# Binding a Trm112p-like protein: exposed hydrophobes among acidic loops

This site posed a mixed chemical problem. Hydrophobic side chains lay beside clusters of aspartate and glutamate, mostly on loops. Covering nonpolar surface is generally favorable, but stripping water from a carboxylate or a backbone amide is costly unless a new partner replaces it.

The target was the Trm112p-like protein of an unclassified Candidatus Xiphinematobacter, possibly a single domain of it: MFCVDSNYLLHIVRCPKSGQPLREAGALELEELNLRVCSGTLLNQLGQTVCQPLKAALIREDGNVAYPVRDDIPFLLLEEAITI

The starting design was a 94-residue minibinder: SNNSNKAQAAPAIIYDDNGKQLATVIVVKKGDKVMLHPTPDSKLYQTRVDGEIVLTFTDDDGDEYTVRIADEDDDGNLIAEDVDDGTEVTIIPQ

Here is the predicted structure of the unmutated complex.
Amino acid sequence: MFCVDSNYLLHIVRCPKSGQPLREAGALELEELNLRVCSGTLLNQLGQTVCQPLKAALIREDGNVAYPVRDDIPFLLLEEAITI
Amino acid sequence: SNNSNKAQAAPAIIYDDNGKQLATVIVVKKGDKVMLHPTPDSKLYQTRVDGEIVLTFTDDDGDEYTVRIADEDDDGNLIAEDVDDGTEVTIIPQ
Repeated sequence: MFCVDSNYLLHIVRCPKSGQPLREAGALELEELNLRVCSGTLLNQLGQTVCQPLKAALIREDGNVAYPVRDDIPFLLLEEAITI
Repeated sequence: SNNSNKAQAAPAIIYDDNGKQLATVIVVKKGDKVMLHPTPDSKLYQTRVDGEIVLTFTDDDGDEYTVRIADEDDDGNLIAEDVDDGTEVTIIPQ
């Protein structure tokens, strides 16, 4: 299967650092993260400020990390790992 | 109207230049963008360094690889090169 579906990716992707499963952020979780984007208090795992509001995100099973989803593609890059 | 704007994903196998299977990965493509995601069975990660994608993974023997994505061939395979010595690996969608 060469077509990307968000359900397909969510079933097979893992956190690249820890191997943990990922789940979609709910609307309230996104709103809370975006309040921290607006206040300048949301950081990635490199300690850099996340300046772009999140349209979607995946939350790691332990609740400590998020990854942005842009254009329906999860960005599982080390510099994109967001500290919750 | 442009099918190249749809994201595509497929499992893929990473091979060394002798044909040894090193790891599995998920290749996700949209237009000219390529992302490589881990599978449940393998650990790998990537980052962007000066606009280049660098992929780090470990094979079943415990050998570590760090490669940069260098090219894509006419069949849709990705060509990557070891960052230290330039040895090629090939990432072949299944």

All structures and binding effects here were predictions, drawn from computer-generated interfaces rather than measured. Each design was made from the working design, meaning the best one up to that point. Target residues are labelled as such, and all others belong to the binder.

## The edge facing target Pro16 and Ile73 to Glu79

The first design, Pro40→Glu + Lys43→Phe + Arg48→Gln, scored below the start. Loop residue Pro40 had only grazed target Ile12 and Arg14, Lys43 had no lasting partner, and Arg48 on strand 4 had hydrogen-bonded through its backbone to target Glu79. The variant could not be placed reliably on the target. Glutamine could in principle have kept a backbone bond, so the old contacts offered no clear explanation.

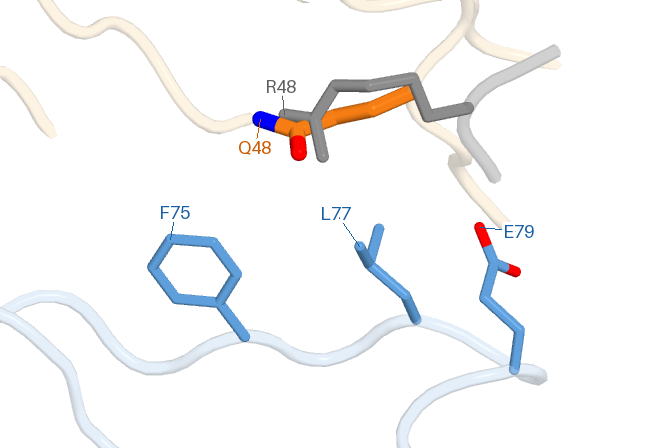
Arg48→Gln is shown near target Phe75, Leu77 and Glu79, with the old side chain gray, the new one orange and target residues blue. Dashes in these pictures mark polar contacts in a single prediction; only those that persist from model to model count as bonds in the text.

With Pro38→Gln alone, computed binding went down. This loop proline had rested against target Pro16, and its replacement left the binding mode uncertain. Proline supplies both a compact nonpolar surface and a restrained backbone, and a flexible, polar glutamine probably gave up both advantages.

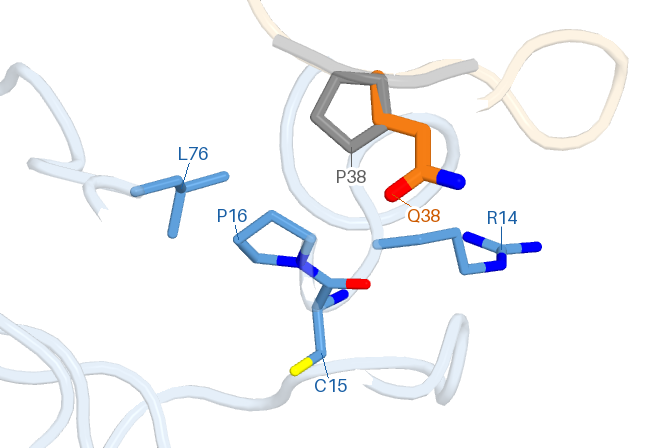
Pro38→Gln is shown beside target Arg14, Cys15, Pro16 and Leu76.

Ala10→His + Met35→Trp + Tyr45→Met was predicted to impair binding. Ala10 on strand 1 had touched target Phe2, Met35 on strand 3 had lain across target Ile73, Phe75 and Leu77, and Tyr45 on strand 4 had met target Pro16 and Leu78. No dependable complex emerged. A rigid indole may have fitted poorly where methionine could bend, although any of the three mutations could have been responsible.

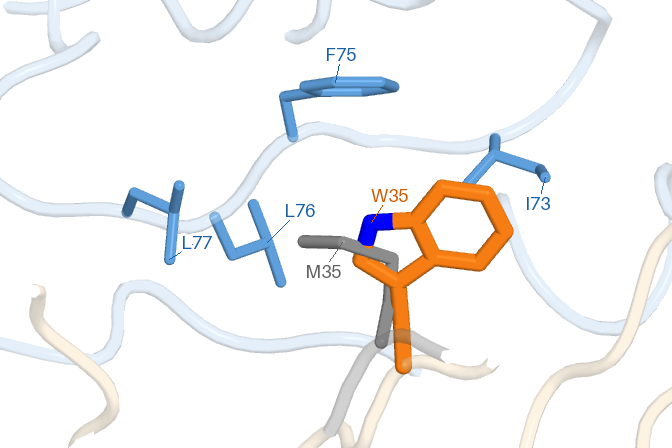
Met35→Trp is shown with target Ile73, Phe75, Leu76 and Leu77.

## The first strands and the target's nonpolar face

For Ala7→Phe + Ala9→Ser + Tyr45→Arg, the predicted effect was negative. Loop residue Ala7 had sat against target Ile73, while Ala9 on strand 1 had lightly brushed target Phe2, Cys3 and Leu9. The new arrangement was too uncertain to read. Crowding at position 7 and a charge in place of Tyr45's nonpolar contacts were both plausible causes.

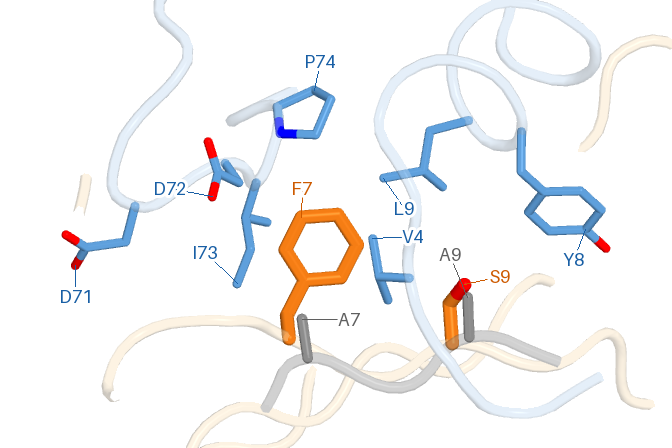
Ala7→Phe + Ala9→Ser is shown with the variant laid onto the earlier design's pose, near target Val4, Leu9, Asp72 and Ile73.

Val28→Ser + Lys33→Glu + Lys43→Arg scored far below the working design. Val28 on strand 2 had bridged target Leu9 and Ile73, and Lys33 on strand 3 had just reached target Asp71. The model found no convincing placement afterward. Serine may have left a polar gap between two hydrophobes, and glutamate may have been repelled by the aspartate, but these effects were not separated.

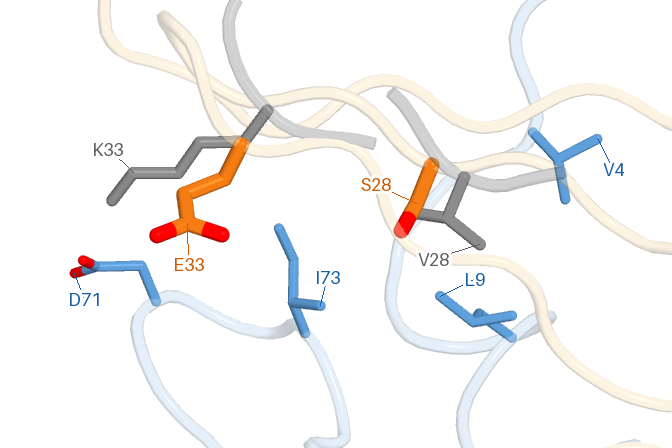
Val28→Ser + Lys33→Glu is shown with target Val4, Leu9, Asp71 and Ile73.

Tyr15→Lys left computed binding essentially unchanged. Neither side chain at this strand 1 position engaged the target consistently, which probably explained the tolerance. The backbone bond from Arg48 to target Glu79 disappeared without an evident cost. The start remained the working design.

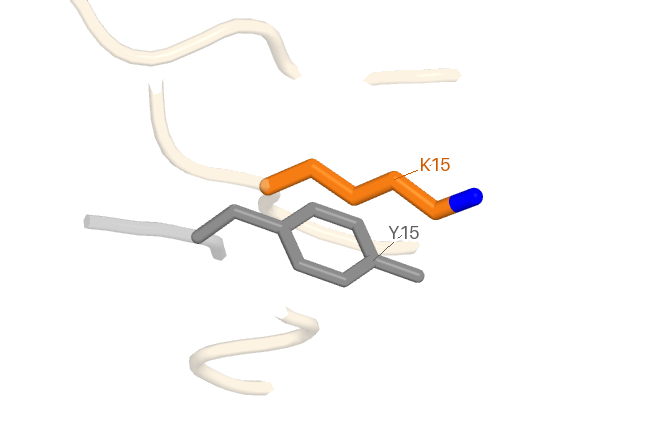
Tyr15→Lys is shown with no target residue close enough to draw.

With Pro11→Ile + Ile26→Val + Pro40→Ala, the modelled interaction got stronger. On strand 1, Ile11 reached target Ile12, whereas proline had lacked a regular partner. On strand 2, the smaller Val26 kept the contact with target Ile12 and added target Val13. Ala40 settled against target Arg14, which proline had only skimmed.

Elsewhere, Lys30 gained a salt bridge to target Asp72, Lys33 met target Ile73, and Ala7 shifted from target Ile73 to target Asp72, while Thr47 lost its hydrogen bond to target Glu79. A closer nonpolar fit, perhaps helped by removing two prolines, was a reasonable inference, though no single mutation could be credited. All three were carried forward.

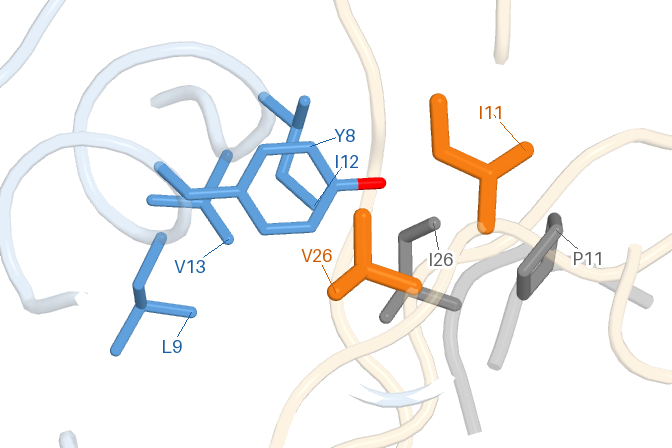
Ile26→Val + Pro11→Ile is shown against target Tyr8, Leu9, Ile12 and Val13.

## The acidic patches and the binder's N-terminal loop

Computed binding went down sharply with Ile11→Met + Lys30→Arg + Lys33→Arg. Met11 still touched target Ile12, and Arg30 on strand 2 kept lysine's contacts with target Asp71, Asp72 and Ile73. Arg33 gained target Phe75 but lost a salt bridge to target Asp71. That loss may have mattered, yet Val28 and Thr47 regained contacts, so the size of the drop was poorly explained. Conserving charge and hydrophobicity had not been enough.

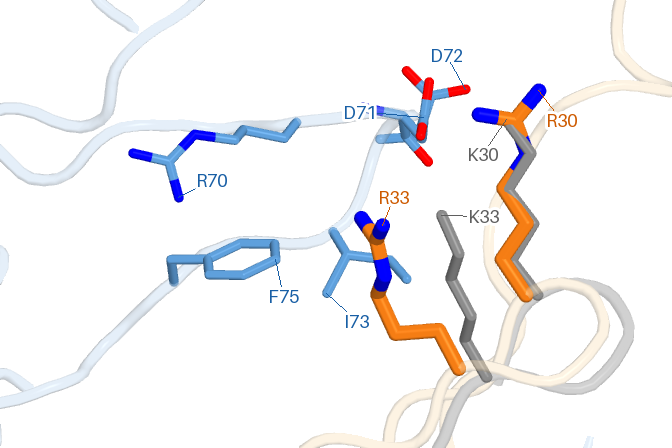
Lys30→Arg + Lys33→Arg is shown near target Asp71, Asp72, Ile73 and Phe75.

Gln8→Ile + Arg48→Lys + Pro93→Tyr had a strongly negative predicted effect. In the working design, Arg48 had lain along target Leu77 and formed salt bridges with target Glu79 and Glu80, despite the nearby positive charge of target Arg70. Lysine kept only the backbone bond to target Glu79.

On strand 1, Gln8's contacts with target Phe2 and Val4 gave way to glancing ones, and position 93 on strand 8 lost target Phe2. Val27 also left that ring, and Ala9 lost its backbone bond to target Cys3 and its contact with target Leu9. Two separate regions thus appeared to loosen together.

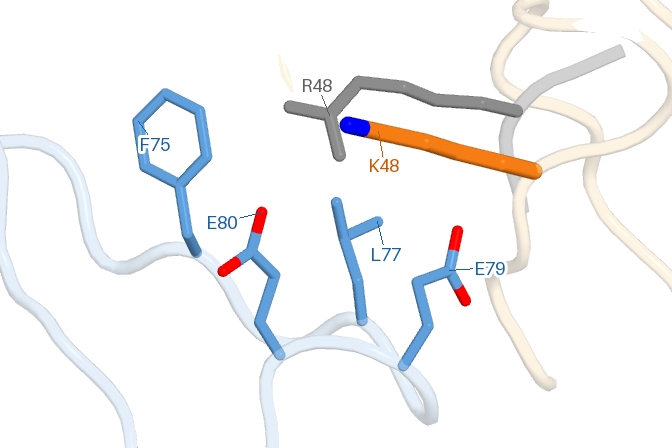
Arg48→Lys is shown with target Phe75, Leu77, Glu79 and Glu80.

Ala7→Thr was predicted to improve binding. Alanine had simply rested against target Asp72, whereas threonine kept that contact and added a hydrogen bond to the same residue's backbone. Because the mutation came alone, the gain belonged to it. The likely reason was that a short hydroxyl-bearing side chain could satisfy an exposed backbone group without adding charge. Thr7 joined the working design.

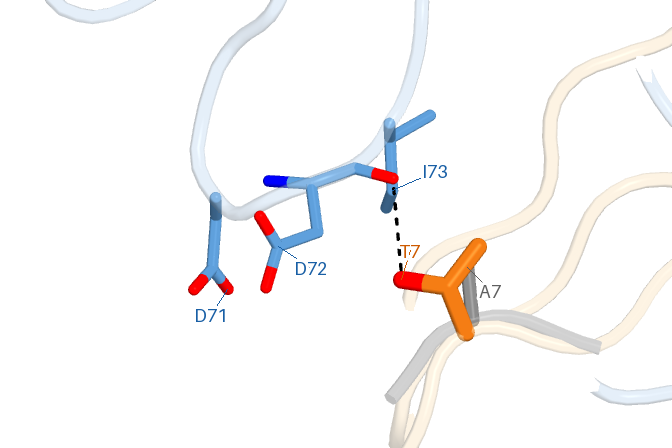
Ala7→Thr is shown beside target Asp71, Asp72 and Ile73.

After Ser4→Asp, the modelled interaction got much weaker. Neither residue at this loop position had a persistent target partner. Elsewhere, Arg48 moved away from target Leu77 and Arg70, but the contacts did not account for so large an effect.

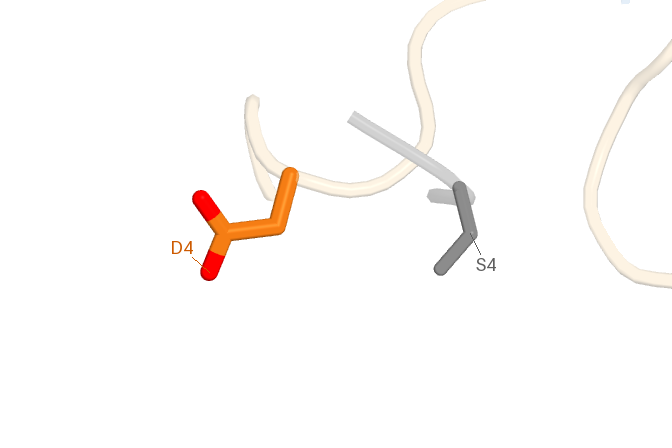
Ser4→Asp is shown with the old binder laid onto the new pose and no target residue near enough to draw.

Lys6→His + Thr7→Glu + Ile53→Thr scored far below the working design. Lys6 had been at the fringe of target Val4, Thr7 had bonded to the backbone of target Asp72, and Ile53 on strand 5 had covered target Leu77. The resulting complex was poorly defined. Glutamate beside an acidic loop was a likely liability, as was a smaller, more polar neighbor for the leucine.

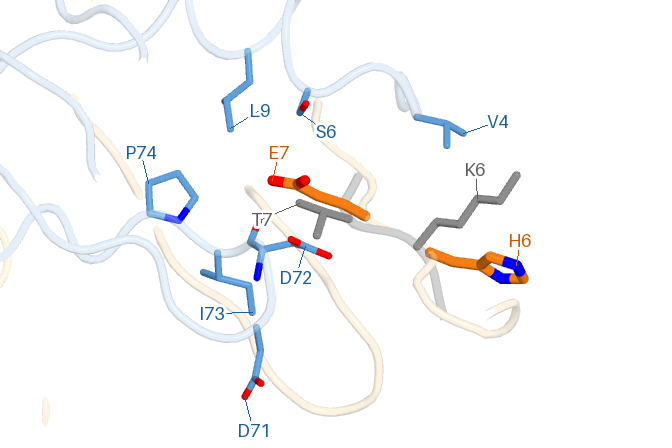
Thr7→Glu + Lys6→His is shown near target Val4, Asp71, Asp72 and Ile73.

## The target's N-terminus and its Asp71 loop

Val27→Phe sent computed binding steeply down. Valine on strand 2 had touched target Phe2, but the larger ring found no stable partner. Met35 also lost target Phe75, and Arg48 withdrew from target Leu77 and Arg70. The extra bulk probably disturbed the binder's seating instead of creating an aromatic pair.

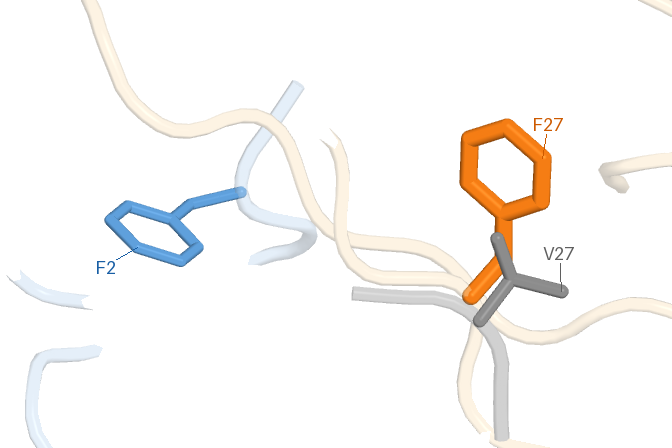
Val27→Phe is shown with target Phe2.

The predicted effect of Gln8→Trp + Lys30→Tyr + Pro38→Tyr was strongly negative. Gln8 had contacted target Phe2, and Lys30 had formed salt bridges with target Asp71 and Asp72. Pro38 had combined its contact with target Pro16 with a backbone hydrogen bond to target Arg14. No trustworthy arrangement was found for the variant. Lost charge pairing and crowding by three large rings could each have contributed.

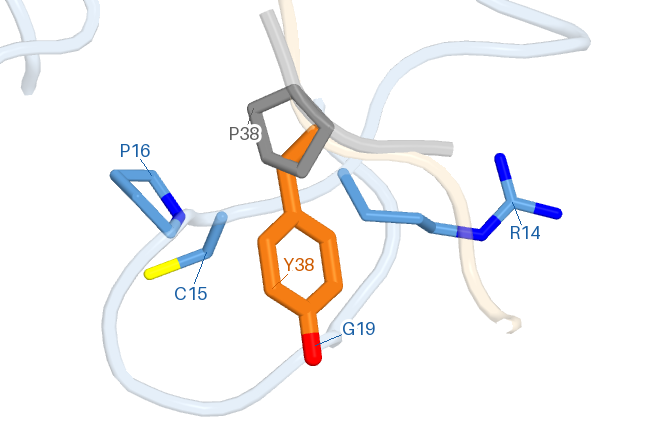
Pro38→Tyr is shown beside target Arg14, Cys15, Pro16 and Gly19.

Thr7→Ser + Ala9→Ser + Val27→Pro was predicted to impair binding severely. The original residues had supplied hydrogen bonds to the backbones of target Asp72 and Cys3 and a nonpolar contact with target Phe2. What replaced these could not be established. Serine could in principle have kept both bonds, while proline lacks an amide hydrogen and might have distorted strand 2, but none was tested alone.

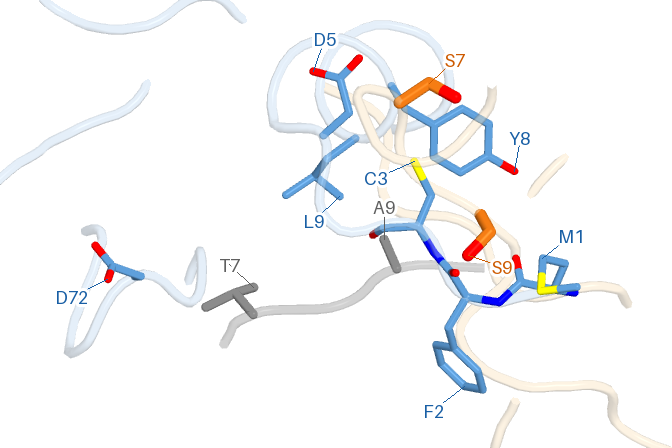
Thr7→Ser + Ala9→Ser is shown with the variant laid onto the earlier design's pose, near target Phe2, Cys3, Leu9 and Asp72.

Lys30→Phe made the modelled interaction much weaker. Lysine had touched target Ile73, hydrogen-bonded to the backbone of target Asp71 and formed salt bridges with target Asp71 and Asp72. Phenylalanine kept only the isoleucine contact. Thr7 and Lys33 also lost contacts, and His37 lost its bond to the backbone of target Pro74. This spot seemed to suit a slender hydrocarbon chain with a charged tip, and a ring supplied only the nonpolar part.

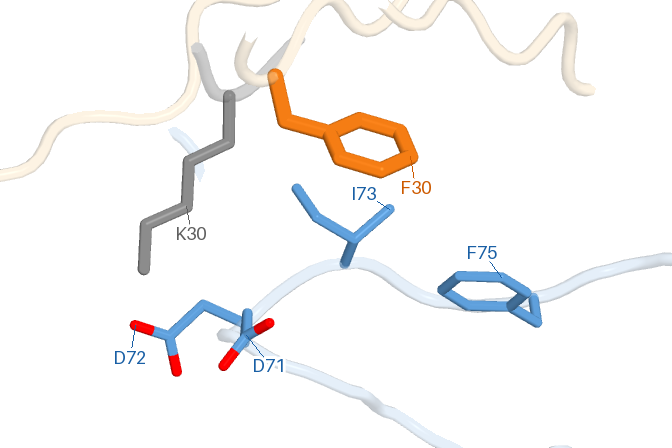
Lys30→Phe is shown with target Asp71, Asp72, Ile73 and Phe75.

On its own, Gln8→Phe scored far below the working design. Glutamine had lain against target Phe2, and with phenylalanine the binder's position became uncertain. Together with the earlier designs containing isoleucine or tryptophan here, this suggested that position 8 was unsuited to bulky hydrophobes despite its aromatic neighbor.

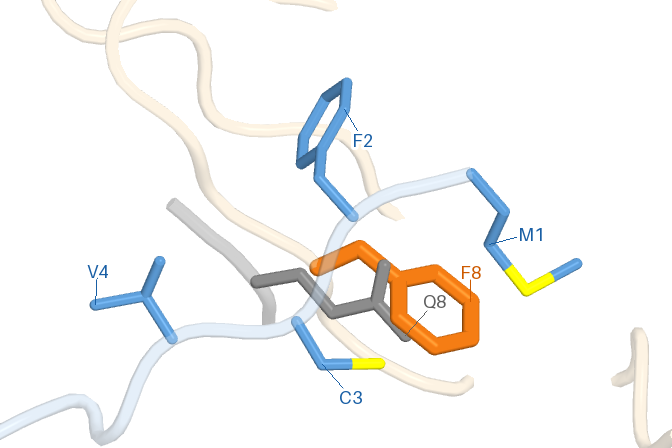
Gln8→Phe is shown near target Met1, Phe2, Cys3 and Val4.

Computed binding went down with Ala9→Pro. Alanine had made a backbone-to-backbone hydrogen bond with target Cys3. Proline touched target Val4 and Leu9 but lost that bond, consistent with its missing amide hydrogen, and Thr7 no longer nestled against target Asp72. The added nonpolar contacts apparently did not repay these losses.

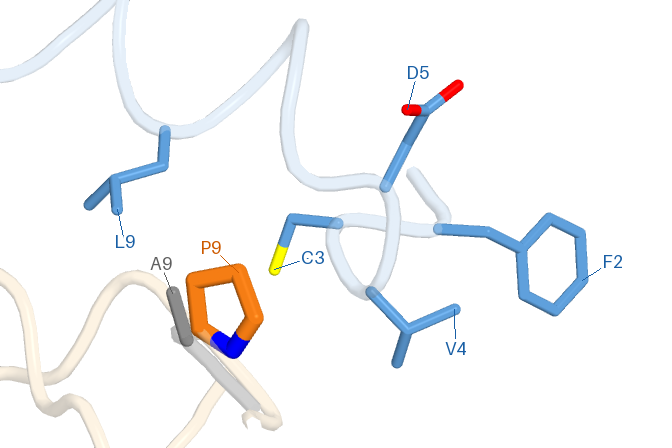
Ala9→Pro is shown with target Phe2, Cys3, Val4 and Leu9.

## The periphery of the interface

Ser4→Asp + Gln21→Val + Leu55→Ala scored above the working design, and all three mutations were kept. Positions 4 and 21 lay in loops and position 55 on strand 5, and none engaged the target consistently before or after. Elsewhere, Thr39 gained a contact with target Ile12. An indirect adjustment of the fold was possible, but the contacts did not settle the cause. Since Ser4→Asp alone had been strongly unfavorable, its presence here was no evidence that aspartate itself helped.

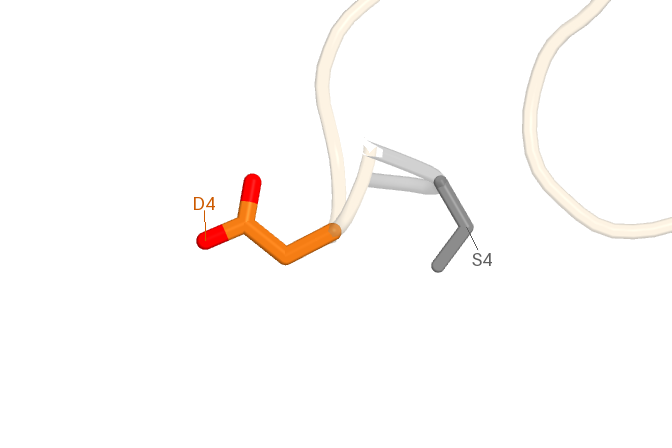
Ser4→Asp is shown with no target residue within drawing distance.

## The interface as a whole

That last design was the best overall, with predicted binding far above the start and a confidently modelled interface. It carried Ser4→Asp + Ala7→Thr + Pro11→Ile + Gln21→Val + Ile26→Val + Pro40→Ala + Leu55→Ala.

Its sequence was: SNNDNKTQAAIAIIYDDNGKVLATVVVVKKGDKVMLHPTADSKLYQTRVDGEIVATFTDDDGDEYTVRIADEDDDGNLIAEDVDDGTEVTIIPQ

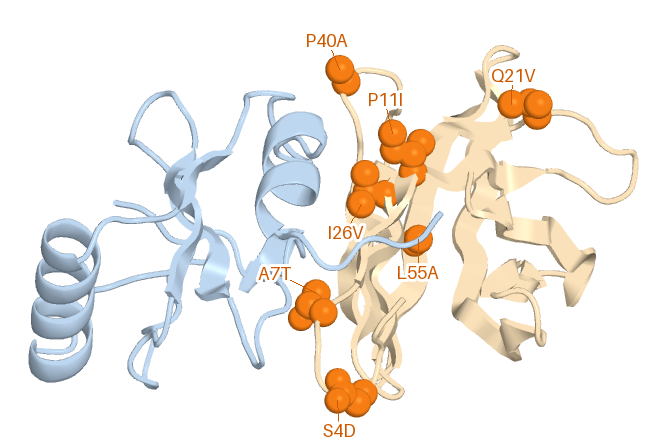
The final complex is shown with the target pale blue, the binder pale orange and the side chains that differ from the start as orange spheres.

The predictions favored modestly sized side chains over the target's hydrophobes. Gln8, Ala10, Val27 and Pro93 gathered around target Phe2, Val26 met target Ile12 and Val13, and Pro38 met target Pro16. Flexible Met35 spanned target Ile73, Phe75 and Leu77, with Ile53 also covering the leucine. Single mutations supported keeping Gln8, Val27 and Pro38, while the evidence for the others came from combinations.

At the acidic patches, the predictions favored lysine at position 30 and, less directly, lysine at 33 and arginine at 48. They also favored satisfying the target's exposed backbone, with threonine at 7 for target Asp72 and an ordinary backbone amide at 9 for target Cys3. In the final model, His37, Pro38 and Gln46 likewise bonded to the backbones of target Pro74, Arg14 and Leu78, respectively.

The changes to avoid, by the same predictions, were aromatic rings at positions 8, 27 and 30, proline at 9, and replacement of Pro38. Combined mutations also cast doubt on acidic residues facing target Asp71 and Asp72, and on treating lysine and arginine as interchangeable.